# Fitting a nanobody to the charged flank of a sand fly cystatin

How does a binder grip a surface where charges surround a few greasy side chains? Charged groups are costly to strip of water, yet hydrophobic ones reward close cover. This is the problem posed by a helix and neighbouring strands of a cystatin domain-containing protein from sand flies (Phlebotominae).

Target sequence: MSSPSAPPSEQGIPGGHKHFQHEADEKFLALIEEQRENINGLVGGKFKLKKIVHVTKQVVSGILYHITAEFEGENQPAKFTFKLIDKPWDQPQERVFEHQRVE

Starting nanobody: QVQLQESGGGLVQAGGSLRLSCTTSGLTSRIPTVSWFRQAPGEEREFVGAIYWYSGDTDYADSVKGRFTISRDNAKNTFYLQMNSLKTEDTAVYYCAASHAFTISRSDEYDYWGQGTQVTVSS

The predicted pose of the binder on its target:
Amino acid sequence: MSSPSAPPSEQGIPGGHKHFQHEADEKFLALIEEQRENINGLVGGKFKLKKIVHVTKQVVSGILYHITAEFEGENQPAKFTFKLIDKPWDQPQERVFEHQRVE
Amino acid sequence: QVQLQESGGGLVQAGGSLRLSCTTSGLTSRIPTVSWFRQAPGEEREFVGAIYWYSGDTDYADSVKGRFTISRDNAKNTFYLQMNSLKTEDTAVYYCAASHAFTISRSDEYDYWGQGTQVTVSS
Repeated sequence: MSSPSAPPSEQGIPGGHKHFQHEADEKFLALIEEQRENINGLVGGKFKLKKIVHVTKQVVSGILYHITAEFEGENQPAKFTFKLIDKPWDQPQERVFEHQRVE
Repeated sequence: QVQLQESGGGLVQAGGSLRLSCTTSGLTSRIPTVSWFRQAPGEEREFVGAIYWYSGDTDYADSVKGRFTISRDNAKNTFYLQMNSLKTEDTAVYYCAASHAFTISRSDEYDYWGQGTQVTVSS
């Protein structure tokens, strides 16, 4: 049974992006909370992270999360995608990056 | 069902201290933010401070920063607001609130609220 098309993450780089059930993962939620100022700064600083909509993850040298999230602005909400790299043995200079507004 | 109950309010003289408690029950889900708000008569609810559930990080309104501290006791499912150097303008009903979202400052973004506890600061 072939799908008419696959999501881009299923055809991506080695390791592939897989859906991640983020709502129950306490370590992931703590990481988001710790990175909240960097996340808000990435998307322009006038928006504040409100809700994680969905997450995929990919095992690389660490874990690469591709996150879709809703943000609250002063007068209007916005939705962005961005990436978060988690490497506990290495302190990368930019842990959140590659944002795009999608609503 | 998530339920929140504030306690510890009362009358205190300016310059004094008071500790409020927010006892939680029914928390079986992911509540990323717990916050304190306050409301004086005729005013809108004002953000006081928040604690993020999983990291324990805190944020505070400028008007209380350095005077108020939020903490949690995981064993008792209880959050505290320690209020020091109280001023008469701190007089209000204090509410604890919780949200499934990473919201901190806007009251309309919170899903669960306690009934409130009165704090009165006399000069």

Every structure and binding verdict here comes from prediction, with nothing measured. Numbering runs sequentially along each chain, without an antibody scheme. Each mutant is built from and compared with the template, the best design so far, and all mutations are in the binder.

## S55T, T58A and F102L

What do S55T and T58A in CDR2 do alongside F102L in CDR3? The mutant is predicted to bind worse. Binder S55 hydrogen-bonds to target E33, T58 grazes target R36, and F102 rests against target I32, E33, L49 and I52. Leucine may fill that space less well, but the new pose is uncertain and no mutation can be singled out.

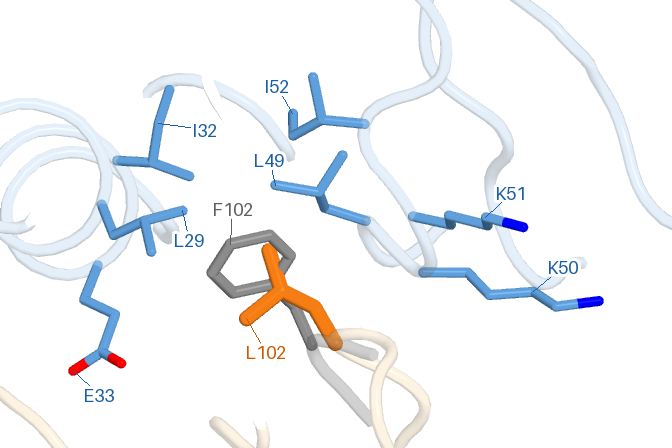
F102L near target I32, L49 and I52, with the old side chain gray, the new one orange and target residues blue. Only one of the repeated predictions is pictured each time, with dashes for its possible hydrogen bonds; the discussion ignores those that don't recur across predictions.

## P32V

How does P32V in CDR1 fare? Predicted binding is worse. The proline only brushes target E33, and the mutant has no reliable placement. Proline restrains the backbone, so loop shape may matter more than that contact.

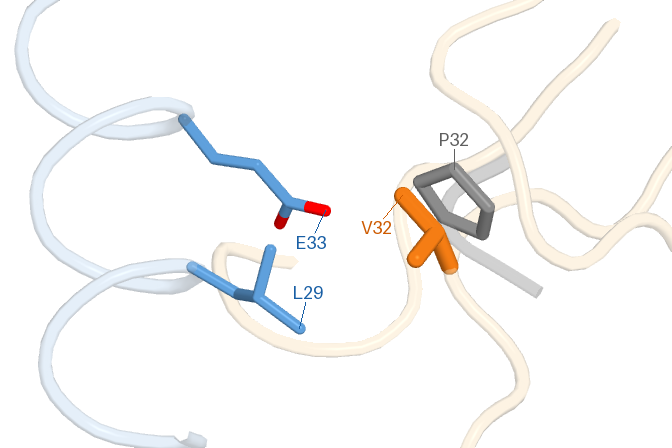
P32V near target L29 and E33.

## F102E

What happens with F102E? It is expected to bind worse. Although the pose is unresolved, a carboxylate seems ill suited to the ring's place among hydrophobic target residues and beside acidic E33.

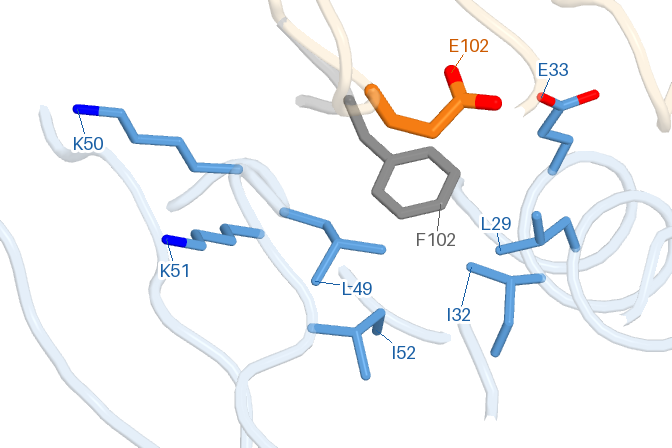
F102E laid onto the template's pose, near target I32, E33 and L49.

## Y54A

What does Y54A in CDR2 change? The modelled binding is worse, with no dependable pose. The tyrosine lies along the target helix, over E26, L29, A30 and E33, and a methyl group probably covers too little of that surface.

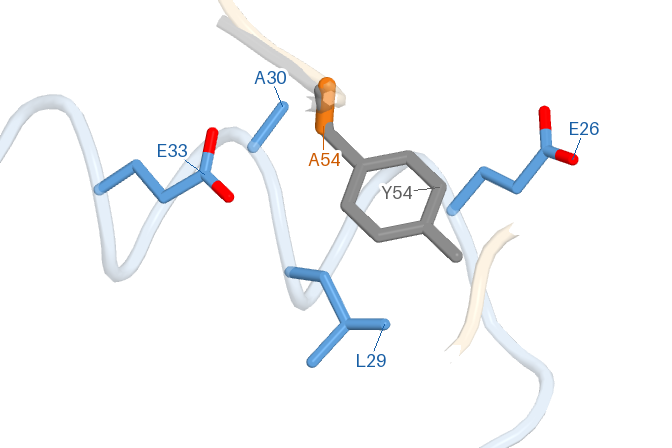
Y54A overlaid on the template's pose, beside target E26, L29, A30 and E33.

## P32E, S55H and T58N

How do P32E, S55H and T58N act together? They are predicted to weaken binding. Binder positions 32 and 55 both neighbour target E33, where another acid or a bulky ring could be awkward. Without a trustworthy pose, this remains conjecture.

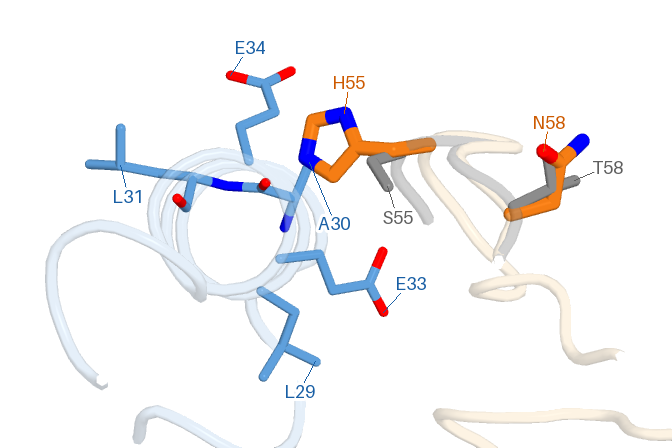
S55H and T58N placed on the template's pose, near target A30, E33 and E34.

## R30K, S55R and S105F

What follows from R30K, S55R and S105F, one in each CDR? The prediction is worse binding. Binder R30 leans on target E23, and S105 skims target K48. Arginine at 55 might seem a natural partner for target E33, but this combination yields no convincing complex.

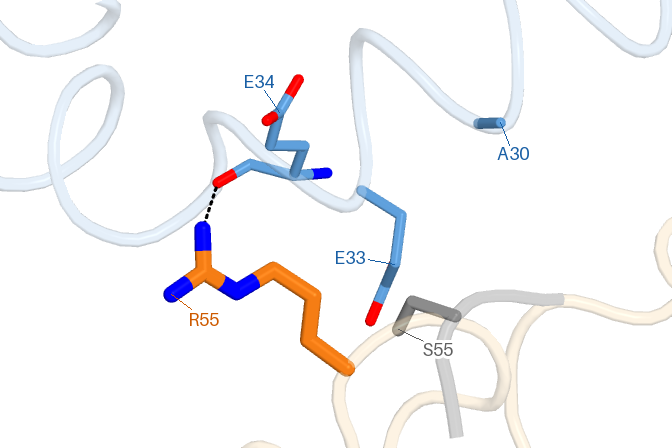
S55R near target A30, E33 and E34.

## F102Y

What difference does F102Y make? This mutant is computed to bind worse. The ring survives, yet the pose becomes doubtful, perhaps because the added hydroxyl lacks room or a polar partner near target I32 and L49.

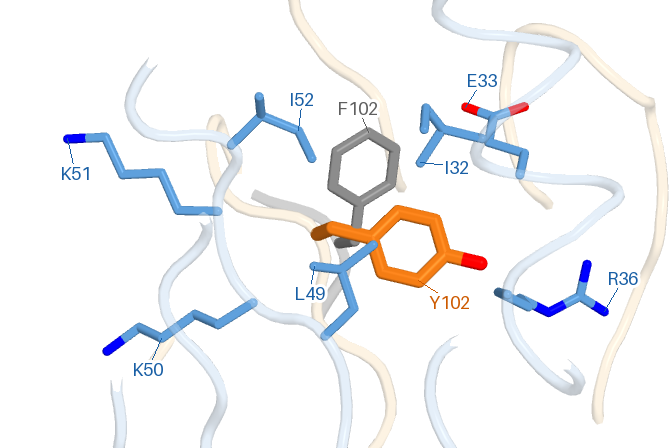
F102Y superposed on the template's pose, near target I32, L49 and I52.

## F102R

And F102R? It is predicted to bind worse and cannot be placed with confidence. Any attraction to target E33 apparently fails to repay the loss of the phenyl ring's hydrophobic packing.

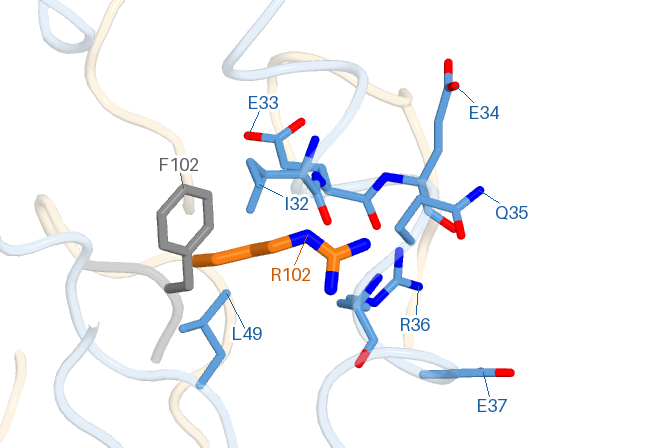
F102R laid onto the template's pose, near target I32, E33 and R36.

## P32V, W53K and S55V

What comes of combining P32V, W53K and S55V? The mutant is predicted to bind far better and becomes the template. Binder V55 gives up serine's side-chain hydrogen bond to target E33, keeps the backbone one, and packs against E33 and E34. Binder V32 also settles against E33, while position 53 touches it only lightly as either residue.

Elsewhere, binder D59 loses both its salt bridge with target R36 and its proximity to like-charged E37, and binder A101 leaves target K50. The valines plausibly help by covering the glutamates' carbon stems. Since P32V alone lowers predicted binding, the gain needs one or both of the other mutations.

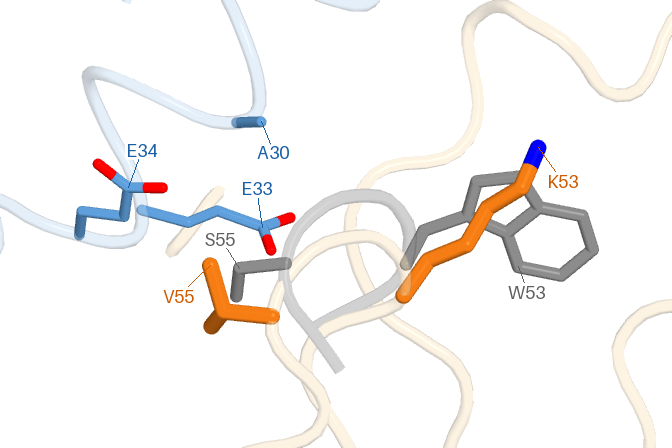
S55V and W53K near target A30, E33 and E34.

## S29T, Y52F and Y54L

Where do S29T, Y52F and Y54L lead? Predicted binding is far worse, and no clear pose emerges. Binder S29 touches target E26, Y52 lies against target E33 and R36, and Y54 covers the helix. Losing the ring at 54 would fit the Y54A result, though the other mutations may contribute.

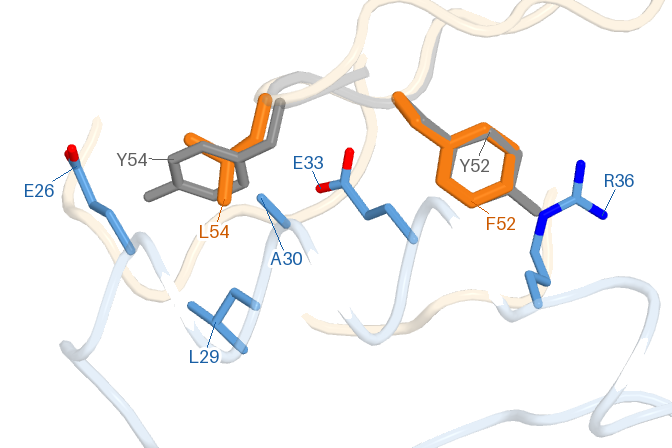
Y54L and Y52F near target L29, A30, E33 and R36.

## F102L

How does F102L behave by itself on this template? It is expected to bind far worse. The phenylalanine contacts target I32, E33, L49, K50 and I52, whereas the leucine mutant finds no secure position. Hydrophobicity alone seems insufficient without the ring's size and flat shape.

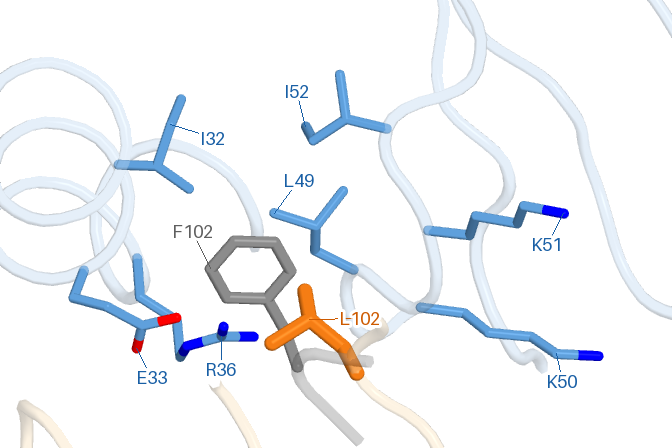
F102L near target I32, L49, K50 and I52.

## E109H

What is the effect of E109H in CDR3? Binding is predicted to be better, and this mutant is the new template. The glutamate forms a salt bridge with target K50 but sits close to acidic target E72. Histidine packs against both, so relief of repulsion may outweigh the lost bridge. Binder V55 also reaches target A30, and A101 regains K50.

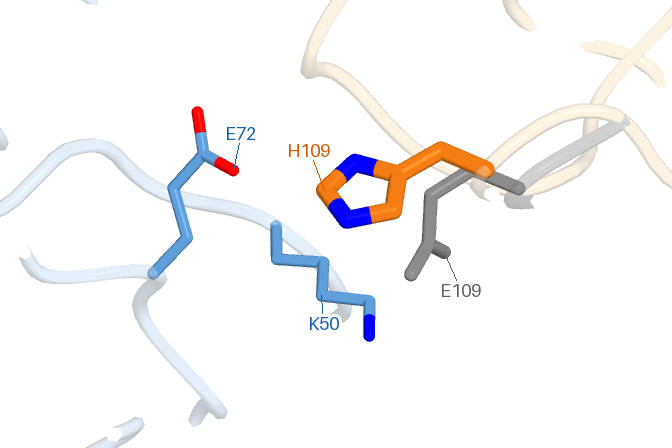
E109H beside target K50 and E72.

## S99G

What does S99G in CDR3 do? The mutant is computed to bind better and takes over as template. Neither residue steadily touches the target, so direct contacts do not explain this. Glycine may let the loops settle differently: binder S29 gains packing on target A24 and E26 and a hydrogen bond to E26, while V55 loses target A30 and F102 loses target I52.

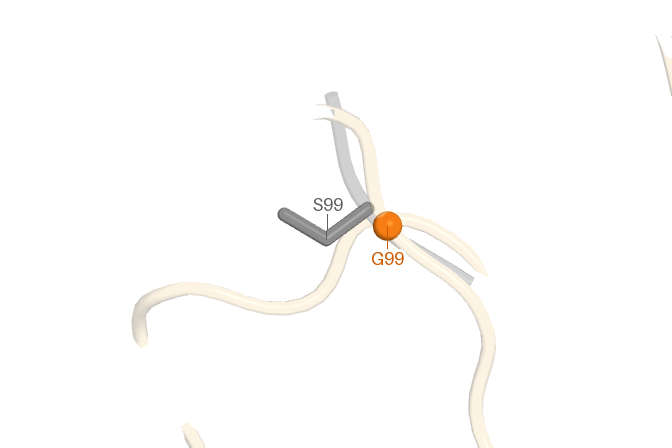
S99G, with no target residue close enough to be drawn.

## S29Y, Y52R and Y54T

How do S29Y, Y52R and Y54T fare? Their predicted binding is far worse, with the pose undetermined. Tyrosine could crowd the serine's spot at target E26, arginine could repel target R36, and threonine offers the helix less surface. Their shares cannot be separated.

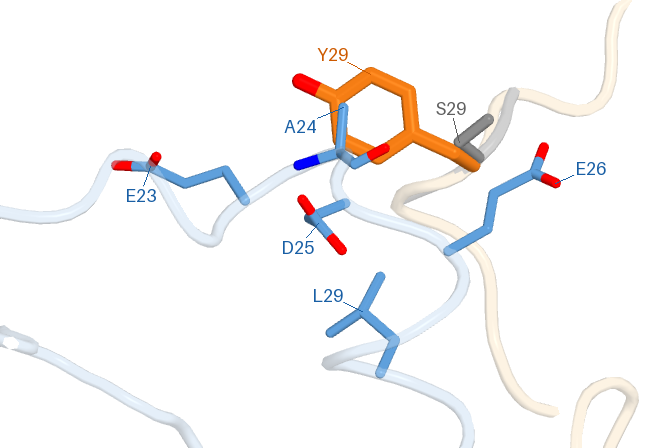
S29Y overlaid on the template's pose, near target A24 and E26.

## Y52K

What about Y52K? It is predicted to bind far worse. Like tyrosine, lysine packs against target E33 and R36, but it brings a positive charge close to R36. Binder D57 loses its salt bridge to that arginine, and S29 its hydrogen bond to target E26. New contacts, including a bridge from binder D59 to R36, seem not to offset the likely repulsion.

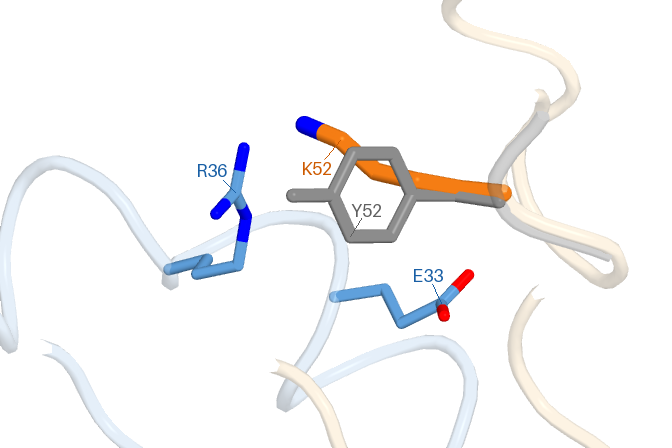
Y52K beside target E33 and R36.

## R30Y, T103Q and R106I

What results from R30Y, T103Q and R106I? The modelled binding is far worse. Binder position 30 shifts from target A24 to E23, and position 103 moves from target K50 to K48, gaining a backbone hydrogen bond with L49. Binder R106 forms a salt bridge with target E72, which isoleucine scarcely reaches. That loss is a plausible cause, but the S29 hydrogen bond and A101 packing disappear too.

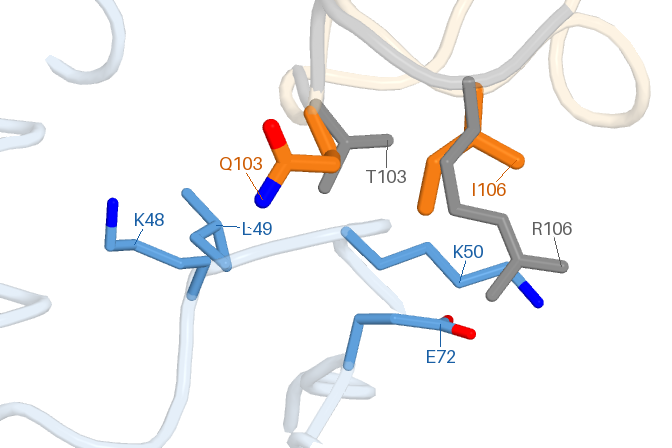
T103Q and R106I near target K48, L49, K50 and E72.

## F102K

What does F102K bring? The prediction is far worse binding, without a credible pose. A flexible, charged chain is probably a poor substitute for the ring against target I32 and L49.

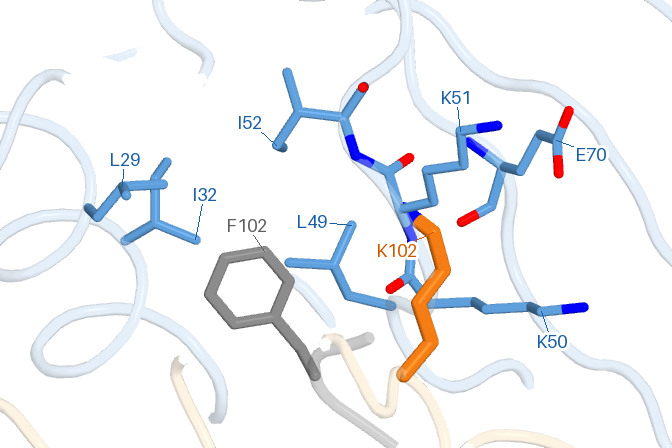
F102K superposed on the template's pose, near target I32, L49 and K50.

## What the target asks of a binder

The best design carries P32V, W53K, S55V, S99G and E109H. It is predicted to bind far better than the start, with a confidently modelled interface.

Final nanobody: QVQLQESGGGLVQAGGSLRLSCTTSGLTSRIVTVSWFRQAPGEEREFVGAIYKYVGDTDYADSVKGRFTISRDNAKNTFYLQMNSLKTEDTAVYYCAAGHAFTISRSDHYDYWGQGTQVTVSS

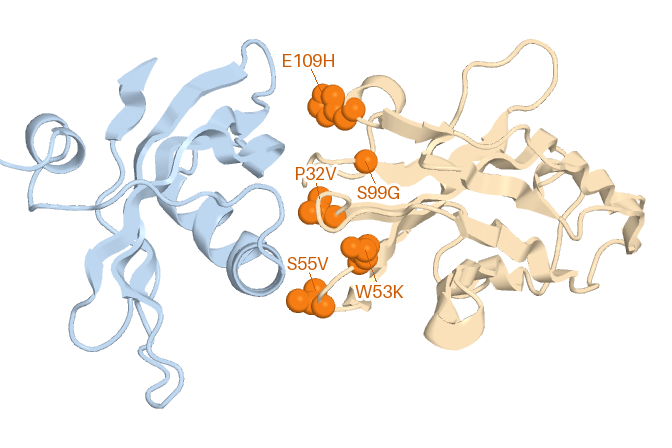
The final complex, with the target pale blue, the binder pale orange and the changed side chains as orange spheres.

The predictions favor two aromatic anchors. Binder F102 covers target I32, E33 and L49 while its backbone pairs with K50, and binder Y54 spans the helix from E26 to E33. Around them they favor V32, K53 and V55 as a set, glycine at 99, and histidine over glutamate at 109, between target K50 and E72.

At the edges, the favored design keeps binder Y52 and D57 against target R36, S29 hydrogen-bonded to target E26, and R106 paired with target E72, although of these only Y52 is mutated alone. The predictions discourage shrinking Y54, replacing F102 even with leucine or tyrosine, and placing a charge beside a target residue of the same sign.